Scientist: The site is an exposed β-sheet and its neighbouring loops, where hydrophobic side chains lie among acids and arginines. How does a nanobody cover the greasy parts while satisfying the charges? The target is a bacterial bifunctional 3-hydroxydecanoyl-ACP dehydratase/trans-2-decenoyl-ACP isomerase.

Target sequence: MKYSDFLKTDRFSLEELLAFSYGHLVDDPPNYFDARLPAPPFLMVDRILSITHTGKRGSVIAEQGVKVDAWFFQCHMPGDPVQPGCLCVDAIWQIVGFYCVWRGARGSGRALGCEEVSFNGQIRPYNKIVRYEVDVKRYAELKESGSSLAIADGRVFVDDELIMTIKNARTGVFKGIVYPDYPRQSPNSKGGMIKRDYE

Starting nanobody: QVQLQESGGGLEQPGGSLRLSCATSGVTGIILILGWYRQAPGKQRELVATFVGSANTLYADFVEGRFTISRDNAKNTVYLQMNGLRPEDTAVYYCHALVYNRGSLLVNDYWGQGTQVTVSS

Predicted starting complex, target first:
């Protein structure tokens, strides 16, 4: 799709989210269009059912089908398969990061933390659907740096039962992120570097 | 068939109040969004206020705290309380629902026929 259409799209299919994860959704990407969703198997969202904003506030409704053969049921935990609660926390950060890019944020995404997380239920292999409801309370562009920040609350439902809440999940999208004190890479291990801007 | 029926529009004075109602029927999927848009002559349809999911609400900036959205789930009805009306609020107000069918994976928009709100200048 064109970048101008991406900014106006109010829902995303699995095919579109997969294309975004691999950098193929937008045909005419602007400069610094570097942020990505995780690819499978770490992508925690199958579709965005609704994404909208009224300026500084916004909302996202997303979901993922529960598969009996999901990788985490095979290892978390032996004899007691349950989706790790931290994957729902990461799903909220994935959604908030995607929201930033959808708002026109440029650069590379970073989860910046959250406040309270409460777990009140489990996701089991016999469940069908996980739904994420994300209330973006603030979206701000930092004019001097060209970076962006979003702050959101999240609710997670399994088969329509509320099982998790998260307060003030924070995600930023930053141009030209460099970690000068980043751990030294081994000679046989390359990567973990954010793509640099060469404009 | 999904039906949205608005009522409560009319003529009002500046600073006056109106309460819009929208009754929903025929919904077989999940209502993701339920709320209000408006369209003034020569302008594009614009969001006024809406529920999103189980508890979230969004208001357009121009509402400035003057309008309040509410719902009665037992009656399948959404309301827009409009206070402090201004001539620029003159528009046709539309009820809107976004409905998701998990079986087909389709998300569809449904619109009411609209109710006219006129605020004298």
């Amino acid at each position: 799709m064109k970048y101008s259409d991406f900014l106006k799209t109010d829902r995303f299919s699995l095919e579109e989210l997969l294309a975004f994860s691999y950098g193929h959704l937008v045909d005419d990407p602007p400069n610094y269009f570097d942020a990505r969703l995780p690819a499978p198997p770490f992508l925690m969202v199958d579709r965005i059912l609704s994404i909208t904003h009224t300026g500084k506030r916004g909302s996202v409704i997303a979901e993922q089908g529960v598969k009996v053969d999901a990788w985490f049921f095979q290892c978390h935990m032996p004899g007691d398969p349950v989706q790790p609660g931290c994957l729902c926390v990461d799903a909220i950060w994935q959604i908030v990061g995607f929201y930033c890019v959808w708002r026109g944020a440029r650069g590379s995404g970073r989860a910046l933390g959250c406040e309270e997380v409460s777990f009140n239920g489990q996701i089991r292999p016999y469940n069908k659907i996980v739904r994420y409801e994300v209330d973006v309370k603030r979206y701000a562009e930092l004019k001097e740096s060209g970076s962006s920040l979003a702050i959101a609350d999240g609710r997670v439902f399994v088969d329509d039962e509320l099982i998790m809440t998260i307060k003030n999940a924070r995600t930023g999208v930053f141009k030209g992120i460099v970690y000068p004190d980043y751990p030294r890479q081994s000679p046989n291990s390359k990567g973990g570097m954010i793509k640099r801007d060469y404009e | 068939q999904v039906q949205l029926q608005e009522s409560g529009g009319g003529l009002e004075q500046p600073g006056g109040s109106l309460r819009l109602s929208c009754a929903t029927s025929g919904v077989t999927g999940i209502i993701l969004i339920l709320g209000w848009y408006r369209q003034a002559p020569g302008k594009q349809r614009e969001l006024v206020a809406t529920f999103v999911g189980s508890a979230n609400t969004l208001y357009a900036d121009f509402v400035e705290g003057r309008f309040t959205i509410s719902r009665d789930n037992a009656k399948n009805t959404v309301y827009l309380q409009m206070n402090g009306l201004r001539p620029e609020d003159t528009a046709v107000y539309y009820c809107h629902a976004l409905v998701y069918n998990r079986g087909s994976l389709l998300v569809n928009d449904y619109w009411g026929q609209g109710t006219q709100v006129t605020v004298s200048s």

Colleague: All structures here, and all verdicts on binding, are computed rather than measured. Numbering is sequential along each chain, with no antibody scheme. Each mutant is compared with the parent, the best design so far.

Scientist: I need a binder at least as good as the parent. Does Y59P/L105Q clear that bar?

Colleague: No, it is predicted to fall short. In the parent, Y59 in CDR2 hydrogen-bonds through its backbone to target T54, while L105 in CDR3 grazes target R47. Proline may disturb that backbone, but the mutant has no reliable pose to inspect.

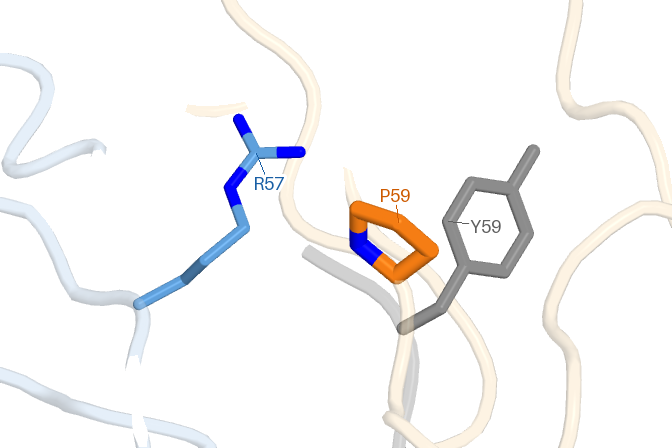
Y59P near target R57, with the old side chain gray, the new one orange and target residues blue. Each close-up shows one of several predicted models, with close polar atoms joined by dashes; the text goes by what most predictions agree on, which may be fewer bonds.

Scientist: Is binding preserved in N56G/L58T?

Colleague: No, predicted binding drops sharply. Binder N56 rests on target D135 and hydrogen-bonds to R155, while binder L58 covers target T54, R57 and G58. Shorter residues plausibly surrender this coverage, though the mutant's placement is uncertain.

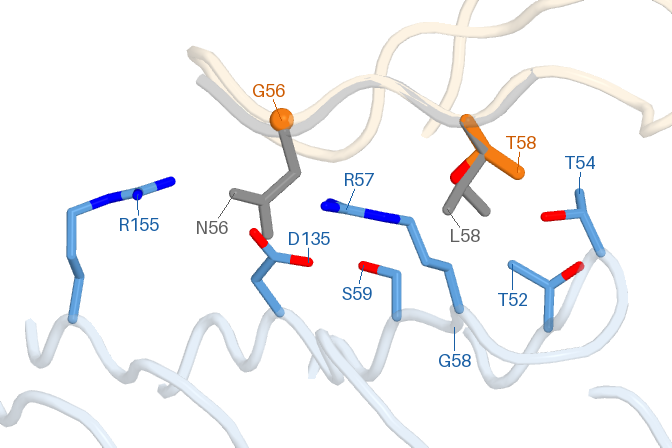
N56G/L58T laid onto the parent's pose, near target T54, R57, D135 and R155.

Scientist: Is I30M a stronger or weaker binder than the parent?

Colleague: Stronger, by prediction. I30 in CDR1 has no consistent partner, whereas methionine lies against target R131. Its longer, flexible chain probably reaches arginine's hydrocarbon stem. This becomes the parent.

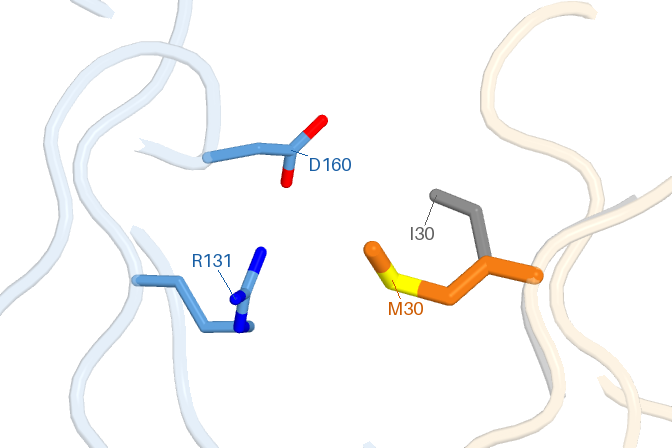
I30M with target R131 and D160.

Scientist: Up, down or flat: how does G53L/Y100F affect binding?

Colleague: Far down in the prediction, with no dependable pose. Y100 in CDR3 touches target L49 and hydrogen-bonds to E63, a bond phenylalanine's ring cannot make. Binder G53 skims target I61 and E133, where leucine may not fit. Either could be responsible.

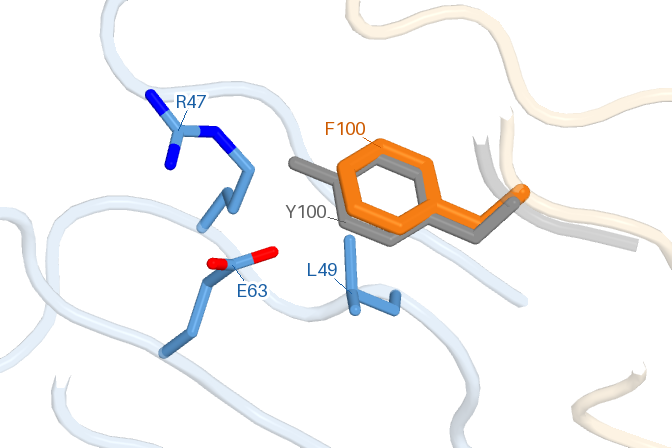
Y100F with target R47, L49 and E63.

Scientist: Does L58H/L105Q at least match the parent?

Colleague: No, it is expected to bind less well. Histidine shifts from target T54 toward S59, and binder Y59 loses its bond to T54. Glutamine only brushes target R47, which leucine packs against in this parent. Both polar replacements seem to cover their patches less well.

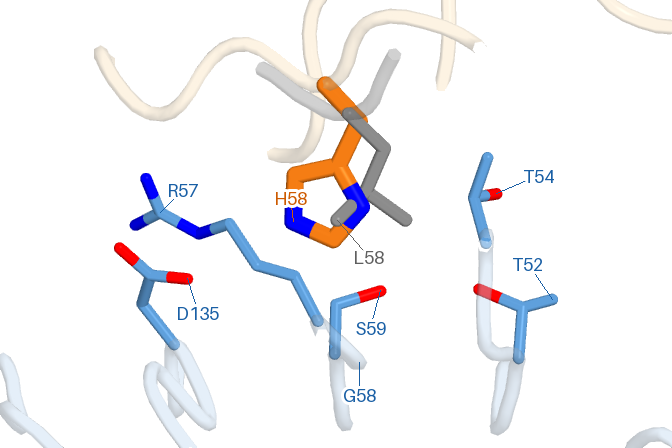
L58H with target T54, R57, G58 and S59.

Scientist: Does binding survive A55L?

Colleague: It is predicted to be greatly reduced, and no convincing pose emerges. A55 in CDR2 sits at the edge of target E133 and R155. A branched hydrophobe may be awkward among those charges.

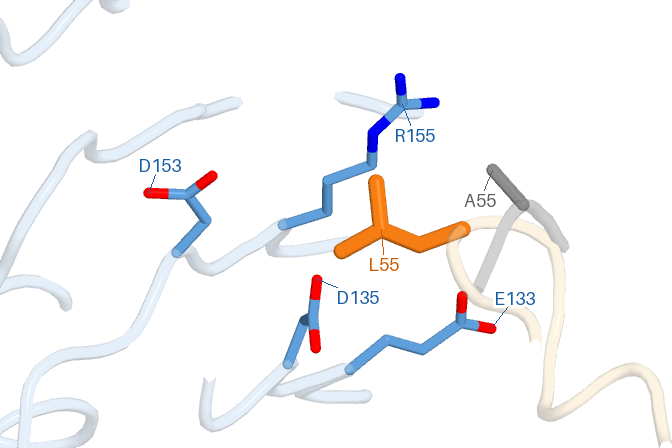
A55L with target E133, D135 and R155.

Scientist: Is V52L/N56Y stronger or weaker?

Colleague: Much weaker, as modelled. Binder V52 sits on target S59 and I61, and binder N56 on target D135. The larger replacements may fit poorly, but without a trustworthy pose neither can be singled out.

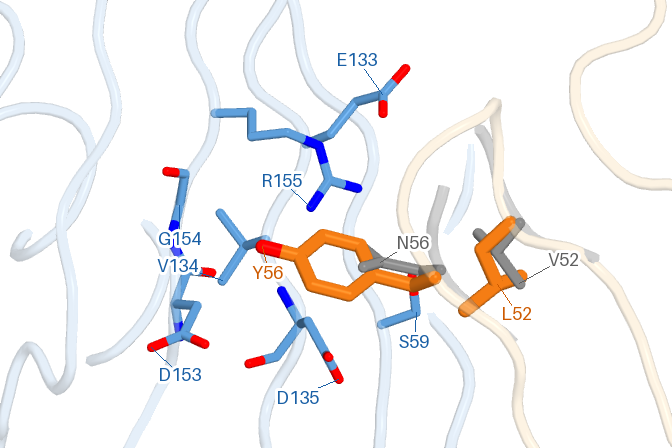
V52L/N56Y laid onto the parent's pose, near target S59, D135 and R155.

Scientist: Up, down or flat for S54W/Y100S?

Colleague: Steeply down, computationally, with the pose unresolved. Binder S54 hydrogen-bonds to target E133 through both backbone and side chain, and tryptophan replaces its hydroxyl with bulk. Serine at 100 is probably too short to reach target L49 and E63.

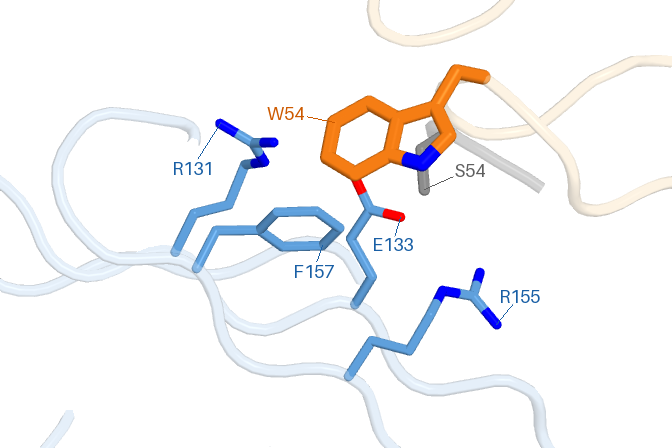
S54W laid onto the parent's pose, near target R131, E133, R155 and F157.

Scientist: Is S54R/N108K at least as good as the parent?

Colleague: No, it is predicted to be worse. Arginine keeps the backbone bond to target E133 and reaches F157 and the backbone of D160, but serine's side-chain bond disappears. Binder L105 also leaves target R47. Position 108 hardly meets target R11 either way. The gains apparently don't repay the losses.

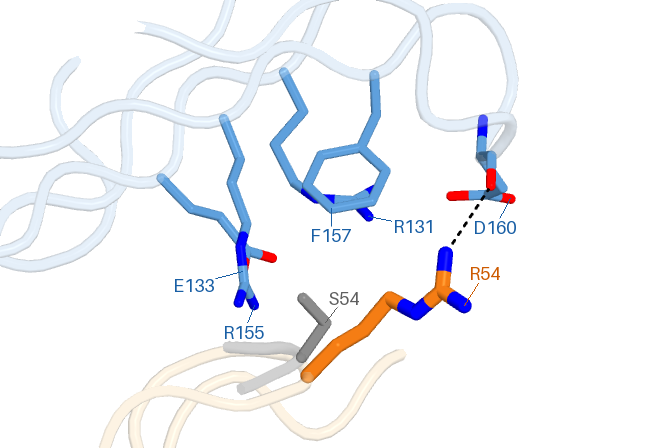
S54R with target E133, F157 and D160.

Scientist: Is binding preserved in A55E/Y59S?

Colleague: Yes, essentially preserved in the prediction, so the parent stays. Glutamate settles against target R155, suggesting that position 55 accepts a larger residue of suitable charge. Serine keeps the backbone bond to target T54, which needs no tyrosine ring.

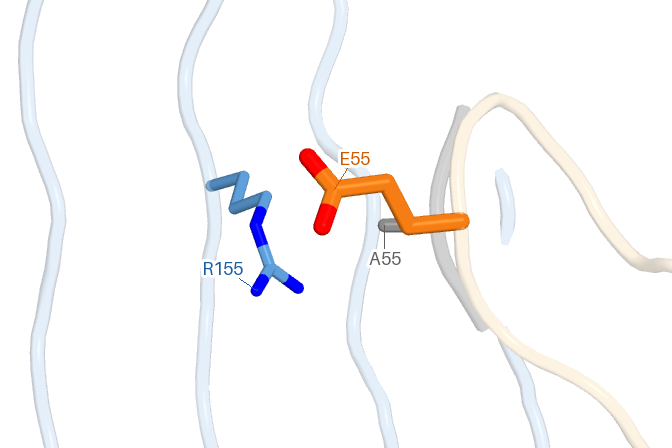
A55E beside target R155.

Scientist: Stronger or weaker with V52F/L98R?

Colleague: Predicted to be much stronger. L98 in CDR3 has only glancing contacts, whereas arginine forms a salt bridge with target D10 and a hydrogen bond to S50, despite target R11's positive charge nearby. Phenylalanine covers target S59 and I61, as valine does, with more surface. Both may contribute, even though binder Y59 loses its bond to target T54. This is the new parent.

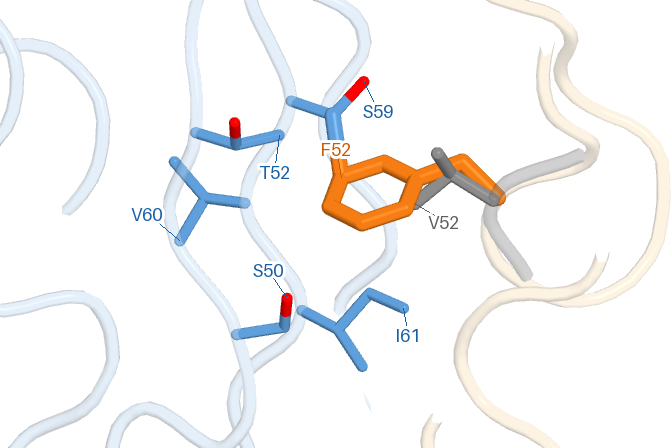
V52F with target T52, S59 and I61.

Scientist: Which way does I33R/L105Y move binding?

Colleague: Up, by prediction. I33 in CDR1 skims target S50, while arginine packs against target T52. Tyrosine keeps leucine's contact with target R47, and a ring can suit arginine's flat end. Binder R98 also trades its bond to target S50 for bonds to the backbone of D10 and L49. The credit can't be divided, and both changes carry forward.

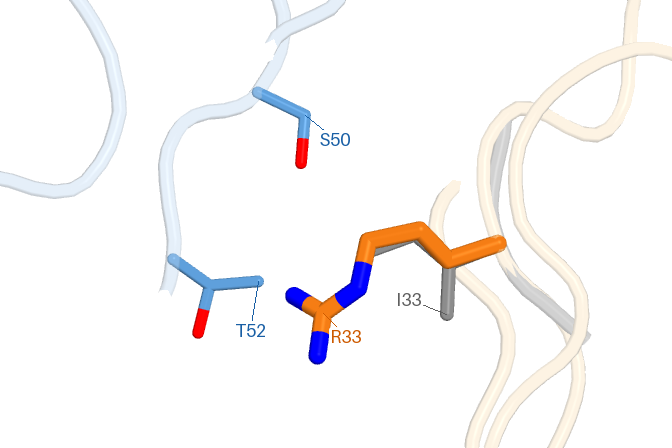
I33R with target S50 and T52.

Scientist: Does F52P/L58R hold the parent's level?

Colleague: No, it is computed to fall far short. Proline keeps target S59, adding a backbone bond, but loses phenylalanine's contact in this parent with D135. Arginine forms a salt bridge with target D135, yet leaves T54 and G58 and sits against the like-charged R57. Binder R98 loses its bonds to the target backbone too. Lost packing and repulsion probably outweigh the new bridge.

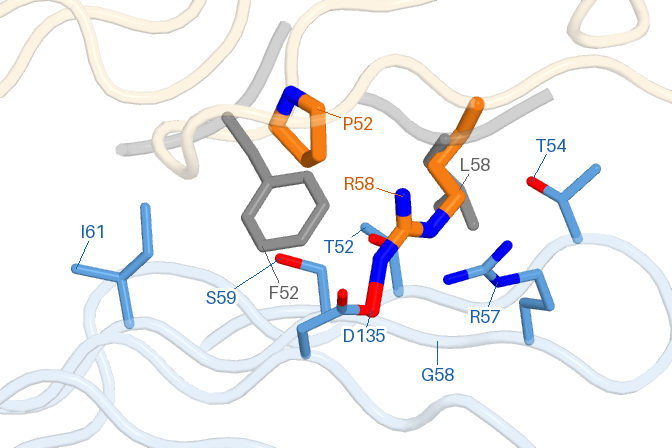
F52P/L58R with target T54, R57, S59 and D135.

Scientist: Is binding retained with G53H/D109V?

Colleague: No, the predicted loss is large, and no firm pose remains. Valine cannot reproduce the salt bridge from D109 in CDR3 to target R11, although it removes a like charge near target D10. Histidine may also crowd target I61 and E133.

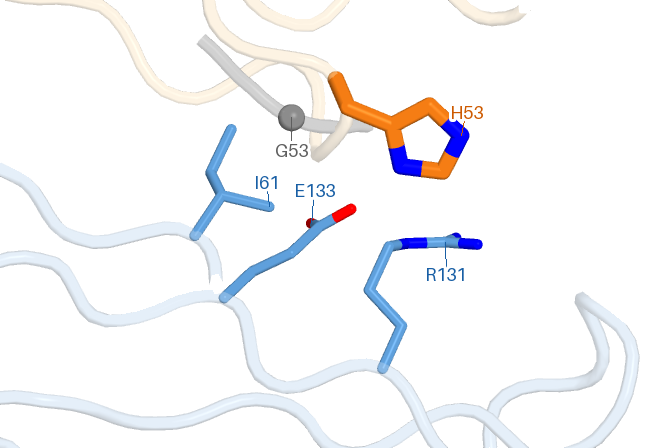
G53H laid onto the parent's pose, near target I61, R131 and E133.

Scientist: Is L58S/Y100N stronger or weaker?

Colleague: Far weaker, in the model. Serine retains only a faint touch on target T54. Asparagine still meets target L49 but misses the bond to E63. Both seem too short, and new hydrogen bonds elsewhere don't compensate.

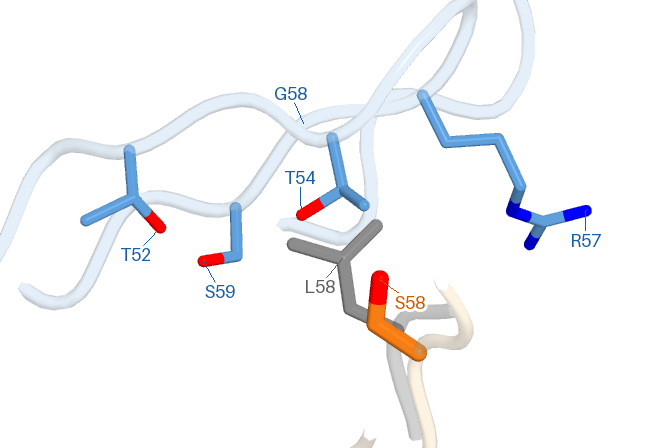
L58S with target T54, R57 and G58.

Scientist: And F52L/D109Q: up, down or flat?

Colleague: Sharply down, as predicted binding goes. Leucine touches target T52 and S59 but not D135, while neutral glutamine loses the salt bridge to target R11. Binder L47 and S54 also lose packing on target T54 and F157, respectively. The missing charge is a plausible cause, though not an isolated one.

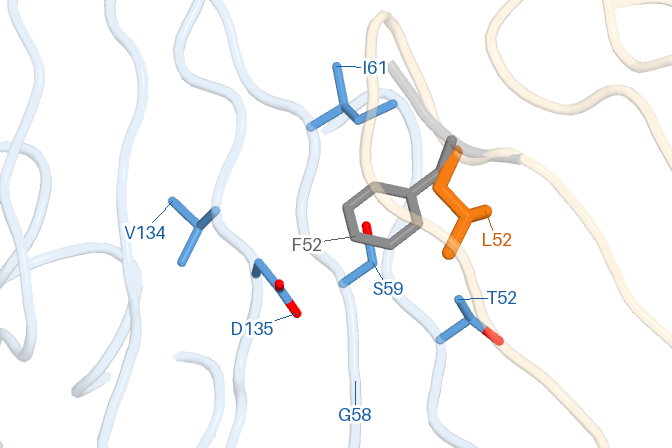
F52L with target T52, S59 and D135.

Scientist: Which design comes out best overall?

Colleague: The one carrying I30M/I33R/V52F/L98R/L105Y. It is predicted to bind far better than the start, with a confidently modelled interface.

Final sequence: QVQLQESGGGLEQPGGSLRLSCATSGVTGMILRLGWYRQAPGKQRELVATFFGSANTLYADFVEGRFTISRDNAKNTVYLQMNGLRPEDTAVYYCHARVYNRGSYLVNDYWGQGTQVTVSS

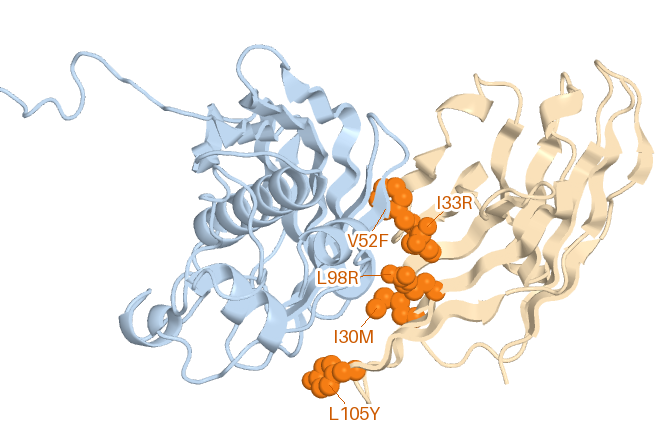
The final complex, with the target pale blue, the binder pale orange and side chains that differ from the start as orange spheres.

Scientist: So what does this target want from a binder?

Colleague: The predictions favor close packing on the sheet with matched charges beside it, though most evidence comes from paired changes. In CDR3, that means R98 for target D10, an acid at 109 for target R11, Y100 for target L49 and E63, and a ring at 105 against target R47. In CDR2, they favor an aromatic at 52 over target S59, glycine at 53, a small hydroxyl at 54 for target E133, and leucine at 58 across target T54, R57 and G58. In CDR1, long side chains at 30 and 33 reach target R131 and T52, while the unchanged L32 covers target L49 and I61.

They argue against bulk at 53 and 54, leucine at 55, proline at 52 or 59, polar replacements at 58, and losing Y100's hydroxyl or D109's charge. A new salt bridge or hydrogen bond is no guarantee of better predicted binding when established contacts are given up for it.